The target was a YukD-family type VII secretion protein from Ligilactobacillus, or possibly one domain of it: MDEQLIRIGLKYAGTVYDLQVSKKTTLKLLAEQLGPALAVVNVNLPAKFELHLLNKALTLDENVPLQAYPLGNGDQFEVSVRKENDDDK

The starting binder was a nanobody, numbered here sequentially rather than by an antibody scheme: EVQLLESGGGEVQPGGSLRLSCAASGFTVGDSDMSWYRQAPGKQREWVSYIKDDGIIDYAESVKGRFTISRDNAKNTLYLQMSSLRAEDTAVYYCAKDDILIVMGDITVLIGVWGQGTLVTVKP

Co-folded model of the target and the binder:
Amino acid sequence: MDEQLIRIGLKYAGTVYDLQVSKKTTLKLLAEQLGPALAVVNVNLPAKFELHLLNKALTLDENVPLQAYPLGNGDQFEVSVRKENDDDK
Amino acid sequence: EVQLLESGGGEVQPGGSLRLSCAASGFTVGDSDMSWYRQAPGKQREWVSYIKDDGIIDYAESVKGRFTISRDNAKNTLYLQMSSLRAEDTAVYYCAKDDILIVMGDITVLIGVWGQGTLVTVKP
Repeated sequence: MDEQLIRIGLKYAGTVYDLQVSKKTTLKLLAEQLGPALAVVNVNLPAKFELHLLNKALTLDENVPLQAYPLGNGDQFEVSVRKENDDDK
Repeated sequence: EVQLLESGGGEVQPGGSLRLSCAASGFTVGDSDMSWYRQAPGKQREWVSYIKDDGIIDYAESVKGRFTISRDNAKNTLYLQMSSLRAEDTAVYYCAKDDILIVMGDITVLIGVWGQGTLVTVKP
């Protein structure tokens, strides 16, 4: 098994961070690991956030491995603050 | 001390060719993982290609078959041969030296040293 890694960009706060991750990971697992990893390099992500694929019309299930999708090296994700459900009234 | 100087950009007709060069100093290109990126006006930076220190090469799907990355270790220079250029290839092209900043679990955070870029314009 040779090419199990994918190189992606992570857009956060106006900056794109270059990451190499396993294609077998999921967005959920990746999000859980990103906070600690980026904190080591003094980048503090929000406590709760989502990852959204940029520039492709493709909806990803956060529990499905990335390798199940047509993702390639150089694809970018954006850190997005989790939307609050509203109710009102 | 690490410096990268891109050159070779310019205006070209659709279907045309250009060869970009990246002269490096302060490090050895042949011992490094090297990449090309591009950024079109109003768009996010896009990875284009890499050549790893061991010679493994890969390309973004959008340029595969049209672009060729190479290096000349005697000149300490990285190249990107572009052919069959299209309007969507218009961008500032950046040469980068890729380094590992930290490895944590399944995530590797990379840090890049970038040149100032060279503009490629494909005329309509």

The site on the target combined strands carrying R7, D18, L19 and Q20 with a largely hydrophobic helical surface running from L30 to V41. The nanobody's CDR3 paired with the backbone of target D18 and Q20 and reached across to the helical surface. All structures and binding effects described here were computed, and none was measured. Each design was made from, and compared with, the best so far, called the incumbent.

## Design 1: D98T

In CDR3, D98 formed a salt bridge with target R7. Replacing it with threonine left predicted affinity about level. T98 only grazed the arginine, so the charge pair appeared dispensable in this setting. The start remained the incumbent.

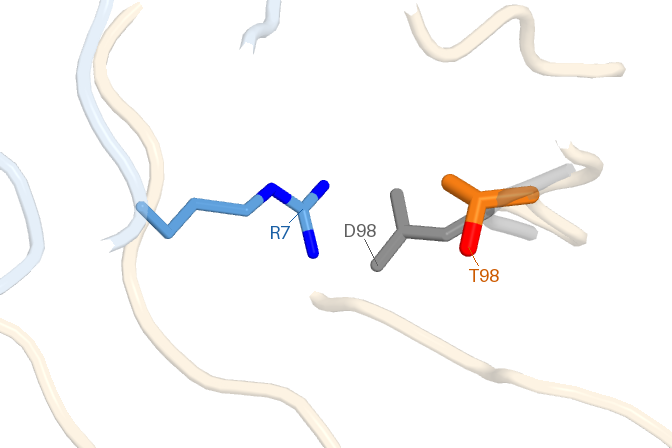
D98T beside target R7, with the old side chain in gray, the new one in orange and target residues in blue. These views use one predicted model apiece and draw its polar contacts as dashes; only those that persist from model to model count as bonds in the text.

## Design 2: L101A

This replacement shortened a CDR3 leucine that rested against target V41. The predicted effect was neutral, and the incumbent stayed. A101 scarcely reached V41, but binder I102 gained contact with target A37, and binder D106 hydrogen-bonded to target S22 and T25, perhaps offsetting the loss.

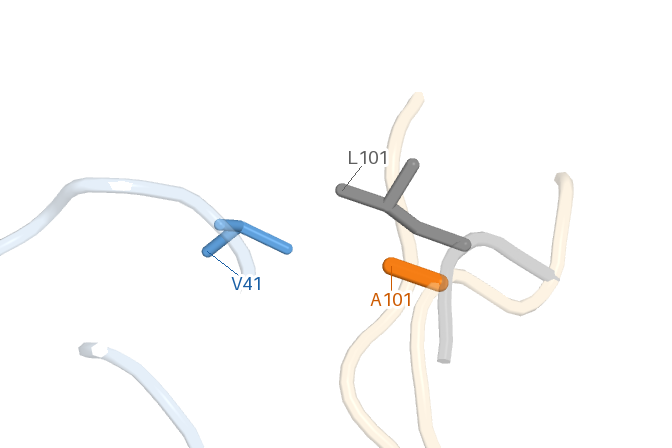
L101A beside target V41.

## Design 3: M104V

M104 in CDR3 lay against P36 and A37 on the target's helical surface. With valine there, the design performed much like the incumbent in silico and was set aside. V104 still met A37, suggesting that methionine's extra reach added little.

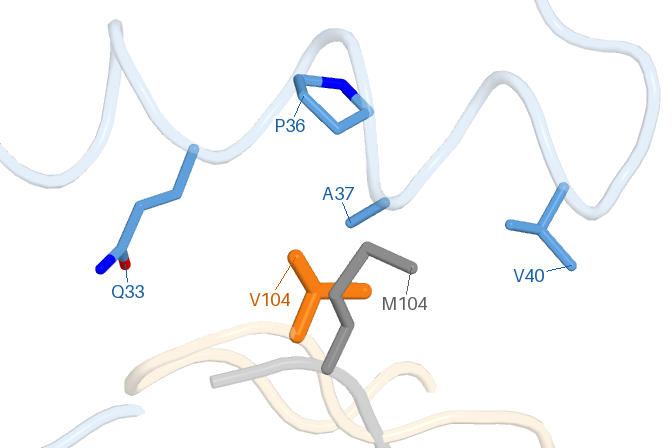
M104V with target Q33, P36, A37 and V40.

## Design 4: L101A/M104V/L110F

The previous two replacements were joined by one at CDR3 L110, which touched target R7 and D18 and paired with the D18 backbone. Predicted affinity hardly moved, leaving the incumbent in place. F110 kept those contacts and added target L19 and Q20, while V104 touched target P36 and A37 and A101 made little contact. The wider aromatic footprint brought no evident net benefit.

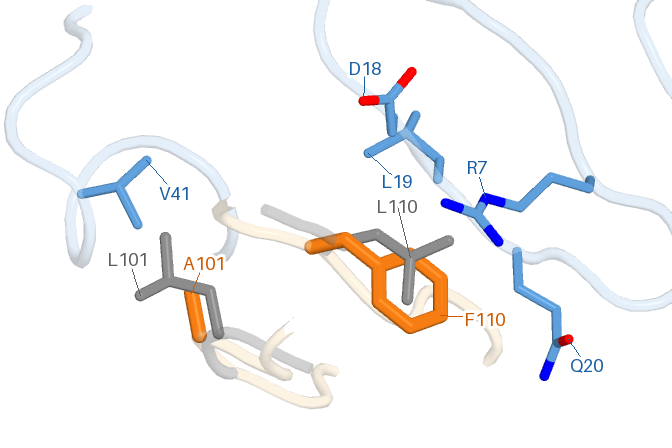
L110F and L101A with target R7, D18, L19, Q20 and V41.

## Design 5: D53S/L101A/M104V

The same two helix-facing replacements now accompanied one at CDR2 D53, which had no stable target contact. Predicted affinity rose, and this design became the incumbent.

S53 made no stable contact either, A101 skimmed target V41, and V104 lay against target P36 and A37. Elsewhere, binder I107 gained target L19, and binder V109 gained target A37 and V41, so the loop may have settled more closely. The contacts did not explain what S53 contributed, and no single replacement could take the credit.

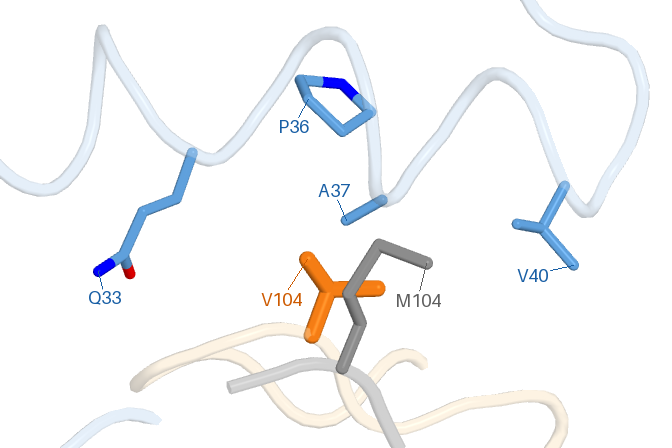
M104V with target Q33, P36, A37 and V40.

## Design 6: D98E/I102G

D98E lengthened the acid paired with target R7, while I102G removed a CDR3 side chain that leaned on target V40. The modelled interface improved, and both replacements were carried forward.

E98 kept the salt bridge but approached the like charge of target D18, and G102 barely reached V40. Binder S35 and L110 lost contacts with R7, and binder V109 lost target L38. These losses did not explain the gain, though glycine's flexibility might have eased the loop's shape.

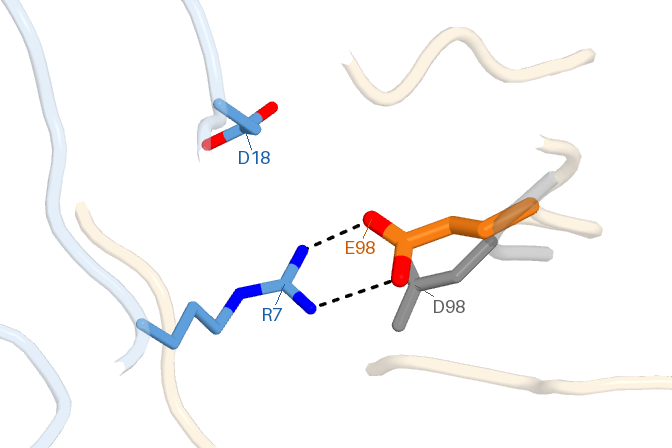
D98E with target R7 and D18.

## Design 7: A101W/L110I

A101, which only brushed target V40 and V41, became tryptophan, and L110, paired with target D18, became isoleucine. Predicted affinity fell sharply, and both were discarded. W101 lay against V41, while I110 kept the backbone bond and added target R7, so the contacts offered no clear cause. A bulky ring or branching near the backbone could have strained the loop.

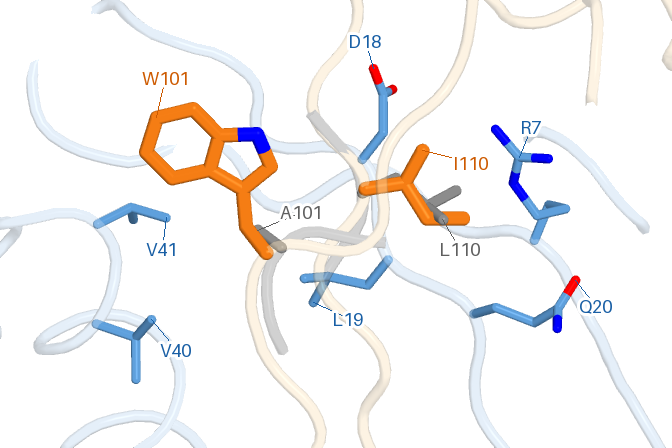
L110I and A101W with target R7, D18, L19, Q20, V40 and V41.

## Design 8: G112H

G112, late in CDR3, had no lasting contact with the target. The histidine design outperformed the incumbent in silico and took its place. H112 settled against target D18, while binder E98 was no longer close to that acid and binder Y37 lost its hydrogen bond to target R7. This isolated replacement probably helped by placing a polar ring against the aspartate, and perhaps by easing charge repulsion.

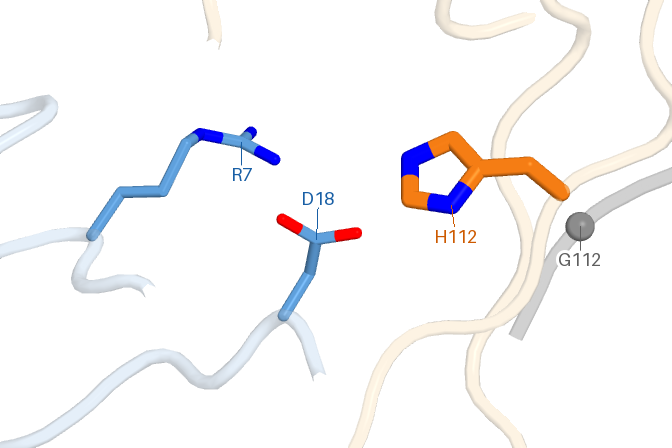
G112H with target R7 and D18.

## Design 9: Y50W/D58S

In CDR2, Y50 lay against target R7 and D58 hydrogen-bonded to target N73. Replacing both had a negative predicted effect, so the incumbent stood. W50 and S58 kept those respective contacts, but framework W47 lost target R7 and framework R45 lost its backbone bond to target Q76. Although binder Y37 and L110 gained contacts with R7, the larger ring may have disturbed the framework's fit.

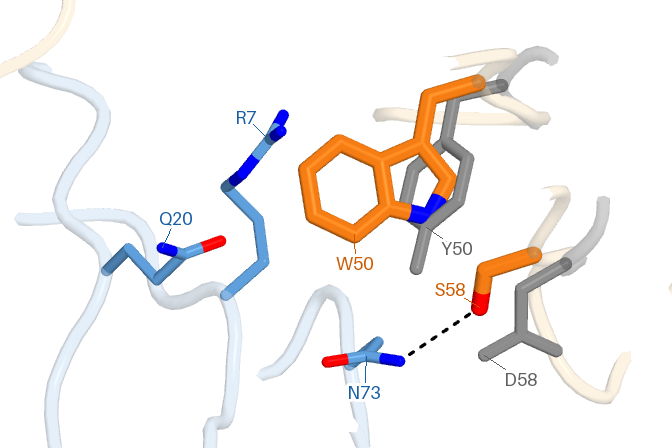
Y50W and D58S with target R7, Q20 and N73.

## Design 10: V104I

This replacement added one carbon to the valine facing target P36 and A37. The modelled interface neither improved nor deteriorated, and valine stayed. I104 also reached target V40, but, like design 3, this suggested a position tolerant of different hydrophobic side chains.

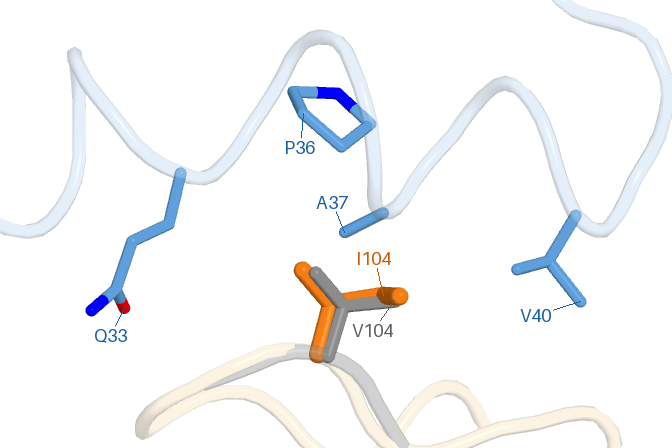
V104I with target Q33, P36, A37 and V40.

## Design 11: E98T/L110F/I111T

Three CDR3 residues changed: E98, salt-bridged to target R7; L110, paired with target D18; and I111, in slight contact with target V41. The design underperformed in silico and was dropped.

T98 gave up the salt bridge, F110 spread over target R7, D18, L19 and Q20, and T111 remained marginal. Binder H112 gained a hydrogen bond to D18, while binder W47 lost R7. Poorer support around the arginine was a plausible cause, though the three effects could not be separated.

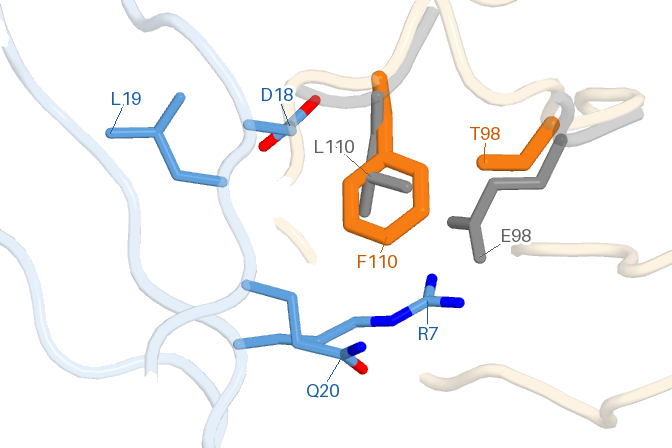
L110F and E98T with target R7, D18, L19 and Q20.

## Design 12: E98D/G105N

E98D shortened the acid paired with target R7, and G105N added a side chain where CDR3 only skimmed target Q33. The predicted effect was positive, making this the incumbent.

D98 held the salt bridge, and binder S35 and Y37 regained hydrogen bonds to R7. N105 rested against Q33, although binder D106 lost its backbone bond there, and binder T108 gained packing with target Q20. The shorter acid may have let polar partners gather around the arginine, but either replacement could have supplied the gain.

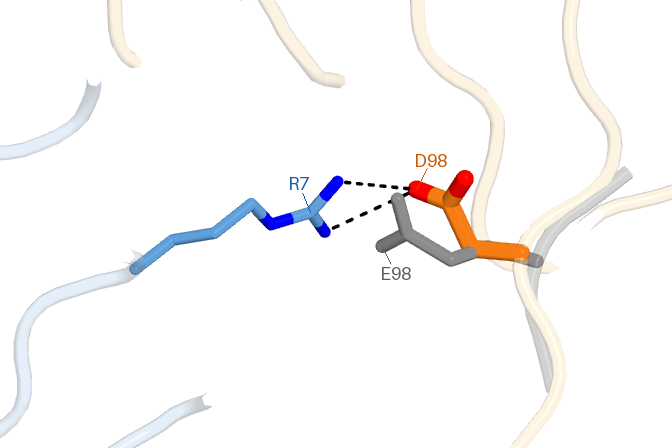
E98D beside target R7.

## Design 13: V109F

V109 in CDR3 sat between strand and helix, touching target L19, A37 and V41. With phenylalanine there, the modelled interface deteriorated severely, so valine was retained. F109 touched target L19, A37 and L38 but no longer V41, and binder W47 lost target R7. The ring was probably too large for this space and shifted the binder.

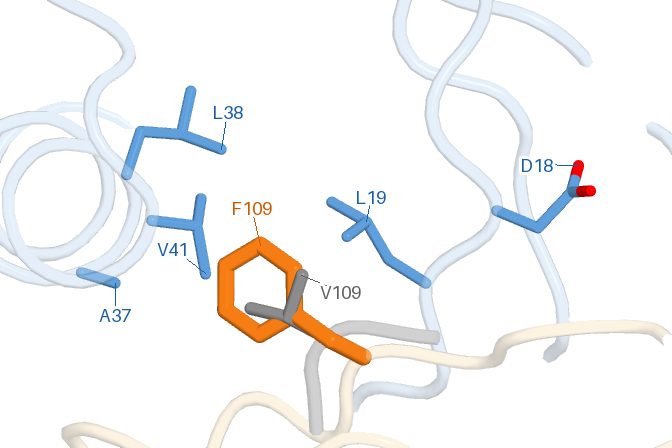
V109F with target D18, L19, A37, L38 and V41.

## Design 14: N105L/D106Q

Of these CDR3 neighbours, N105 touched target Q33 and D106 grazed target Q20. Predicted affinity was essentially unchanged by the replacements, and neither was kept. L105 still met Q33, and Q106 added packing and hydrogen bonds to it. Such bonds may gain little when they merely replace bonds to water.

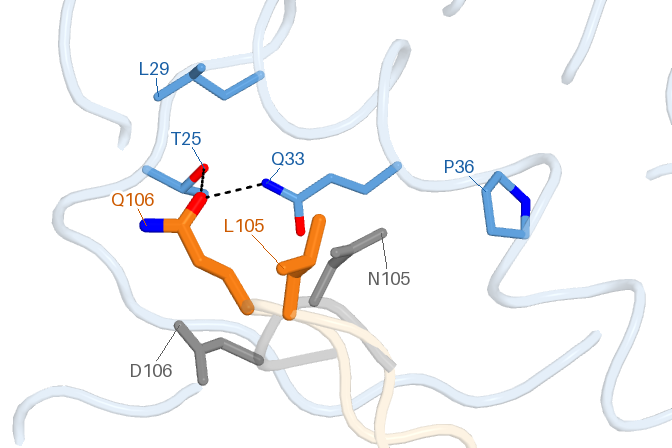
D106Q and N105L with target T25, L29, Q33 and P36.

## Design 15: G102L/I107L

Leucine replaced both G102, barely in contact with target V40, and I107, nestled among target L19, V21, L30, Q33, L34 and A37. Predicted affinity fell, and the incumbent held.

L102 reached A37 and V40, but L107 lost V21, L30 and A37. Binder V104, N105 and V109 also lost contacts with the helical surface. Isoleucine's shape may have suited this hollow better, or bulk at 102 may have displaced the loop.

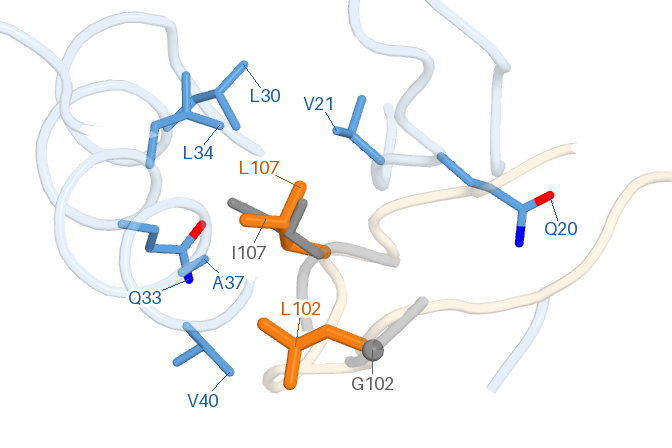
I107L and G102L with target Q20, V21, L30, Q33, L34, A37 and V40.

## Design 16: D98T/L110F

Both binder positions touched target R7: D98 through its salt bridge, and L110 while also pairing with target D18. The predicted effect was strongly negative, and the pair was rejected.

T98 hardly reached R7, and F110 again extended to target L19 and Q20. Binder S35 lost its bond to R7, and binder T108 its packing against Q20. Each replacement had appeared in a neutral design earlier, so their cost probably depended on their combination or on the intervening changes.

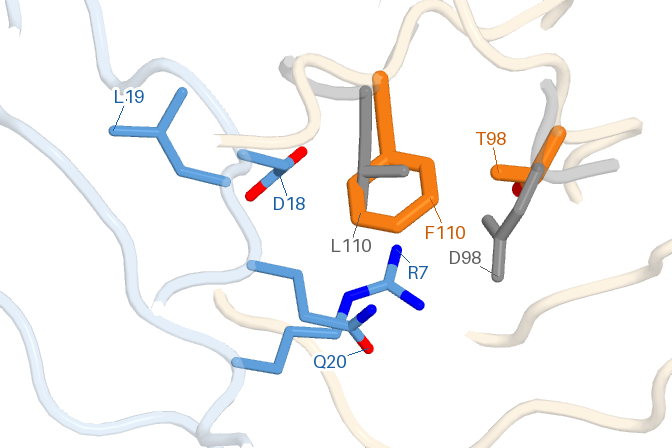
L110F and D98T with target R7, D18, L19 and Q20.

## Design 17: K52D/I57T

In CDR2, K52 hydrogen-bonded to target Q20, whereas I57 had no persistent target contact. Replacing both gave a design that underperformed in silico and was not adopted. D52 only brushed target M1, and T57 stayed out of contact. The likeliest cause was the lost bond, which a short acid could not donate as lysine had, though an indirect effect of T57 remained possible.

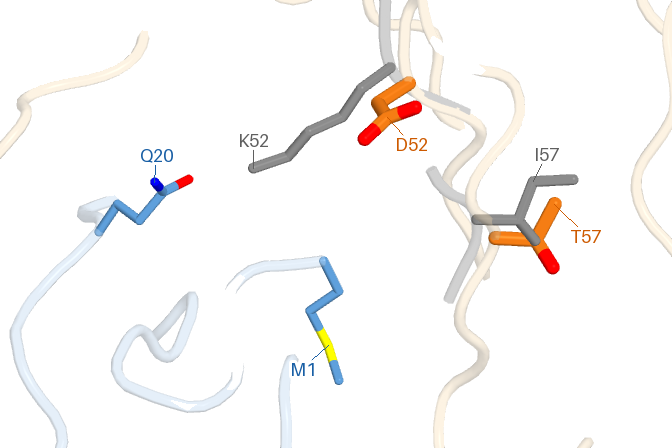
K52D and I57T with target M1 and Q20.

## The resulting binder

Design 12 was the best overall, with predicted affinity far above the start and a confidently modelled interface. It carried D53S/L101A/I102G/M104V/G105N/G112H: EVQLLESGGGEVQPGGSLRLSCAASGFTVGDSDMSWYRQAPGKQREWVSYIKSDGIIDYAESVKGRFTISRDNAKNTLYLQMSSLRAEDTAVYYCAKDDIAGVVNDITVLIHVWGQGTLVTVKP

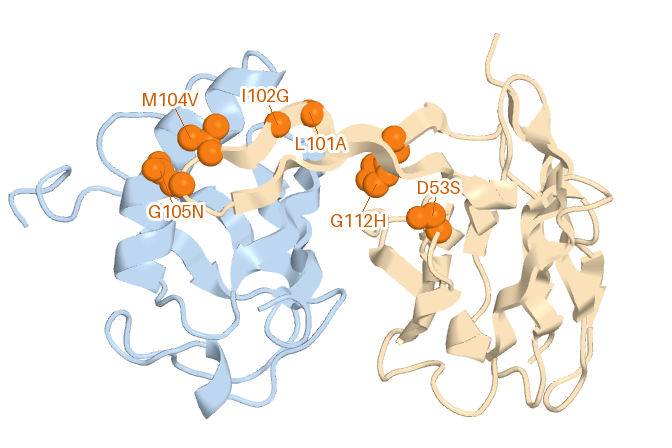
The final complex, with the target in pale blue, the binder in pale orange and side chains that differ from the start as orange spheres.

The predictions favored a CDR3 that paired its backbone, at T108 and L110, with target Q20 and D18 while fitting branched aliphatic side chains, I107 and V109, between strand and helix. They also favored histidine at binder 112 against target D18. In the best design, target R7 was enclosed by the binder's acidic D98, hydrogen-bonding S35 and Y37, and packing from W47, Y50 and L110. Binder K52 and D58 supplied hydrogen bonds to target Q20 and N73.

Small residues at binder 101 and 102 and asparagine at 105 accompanied predicted gains, though only in combinations, while 104 accepted methionine, valine or isoleucine. The clearest thing to avoid was aromatic bulk at 109. Combined replacements also argued against losing the acid at 98 alongside phenylalanine at 110, enlarging 101 or 102 while reshaping 110 or 107, and altering the CDR2 contacts. Throughout, the predictions appeared to reward side chains that fitted together over those that simply touched more of the target.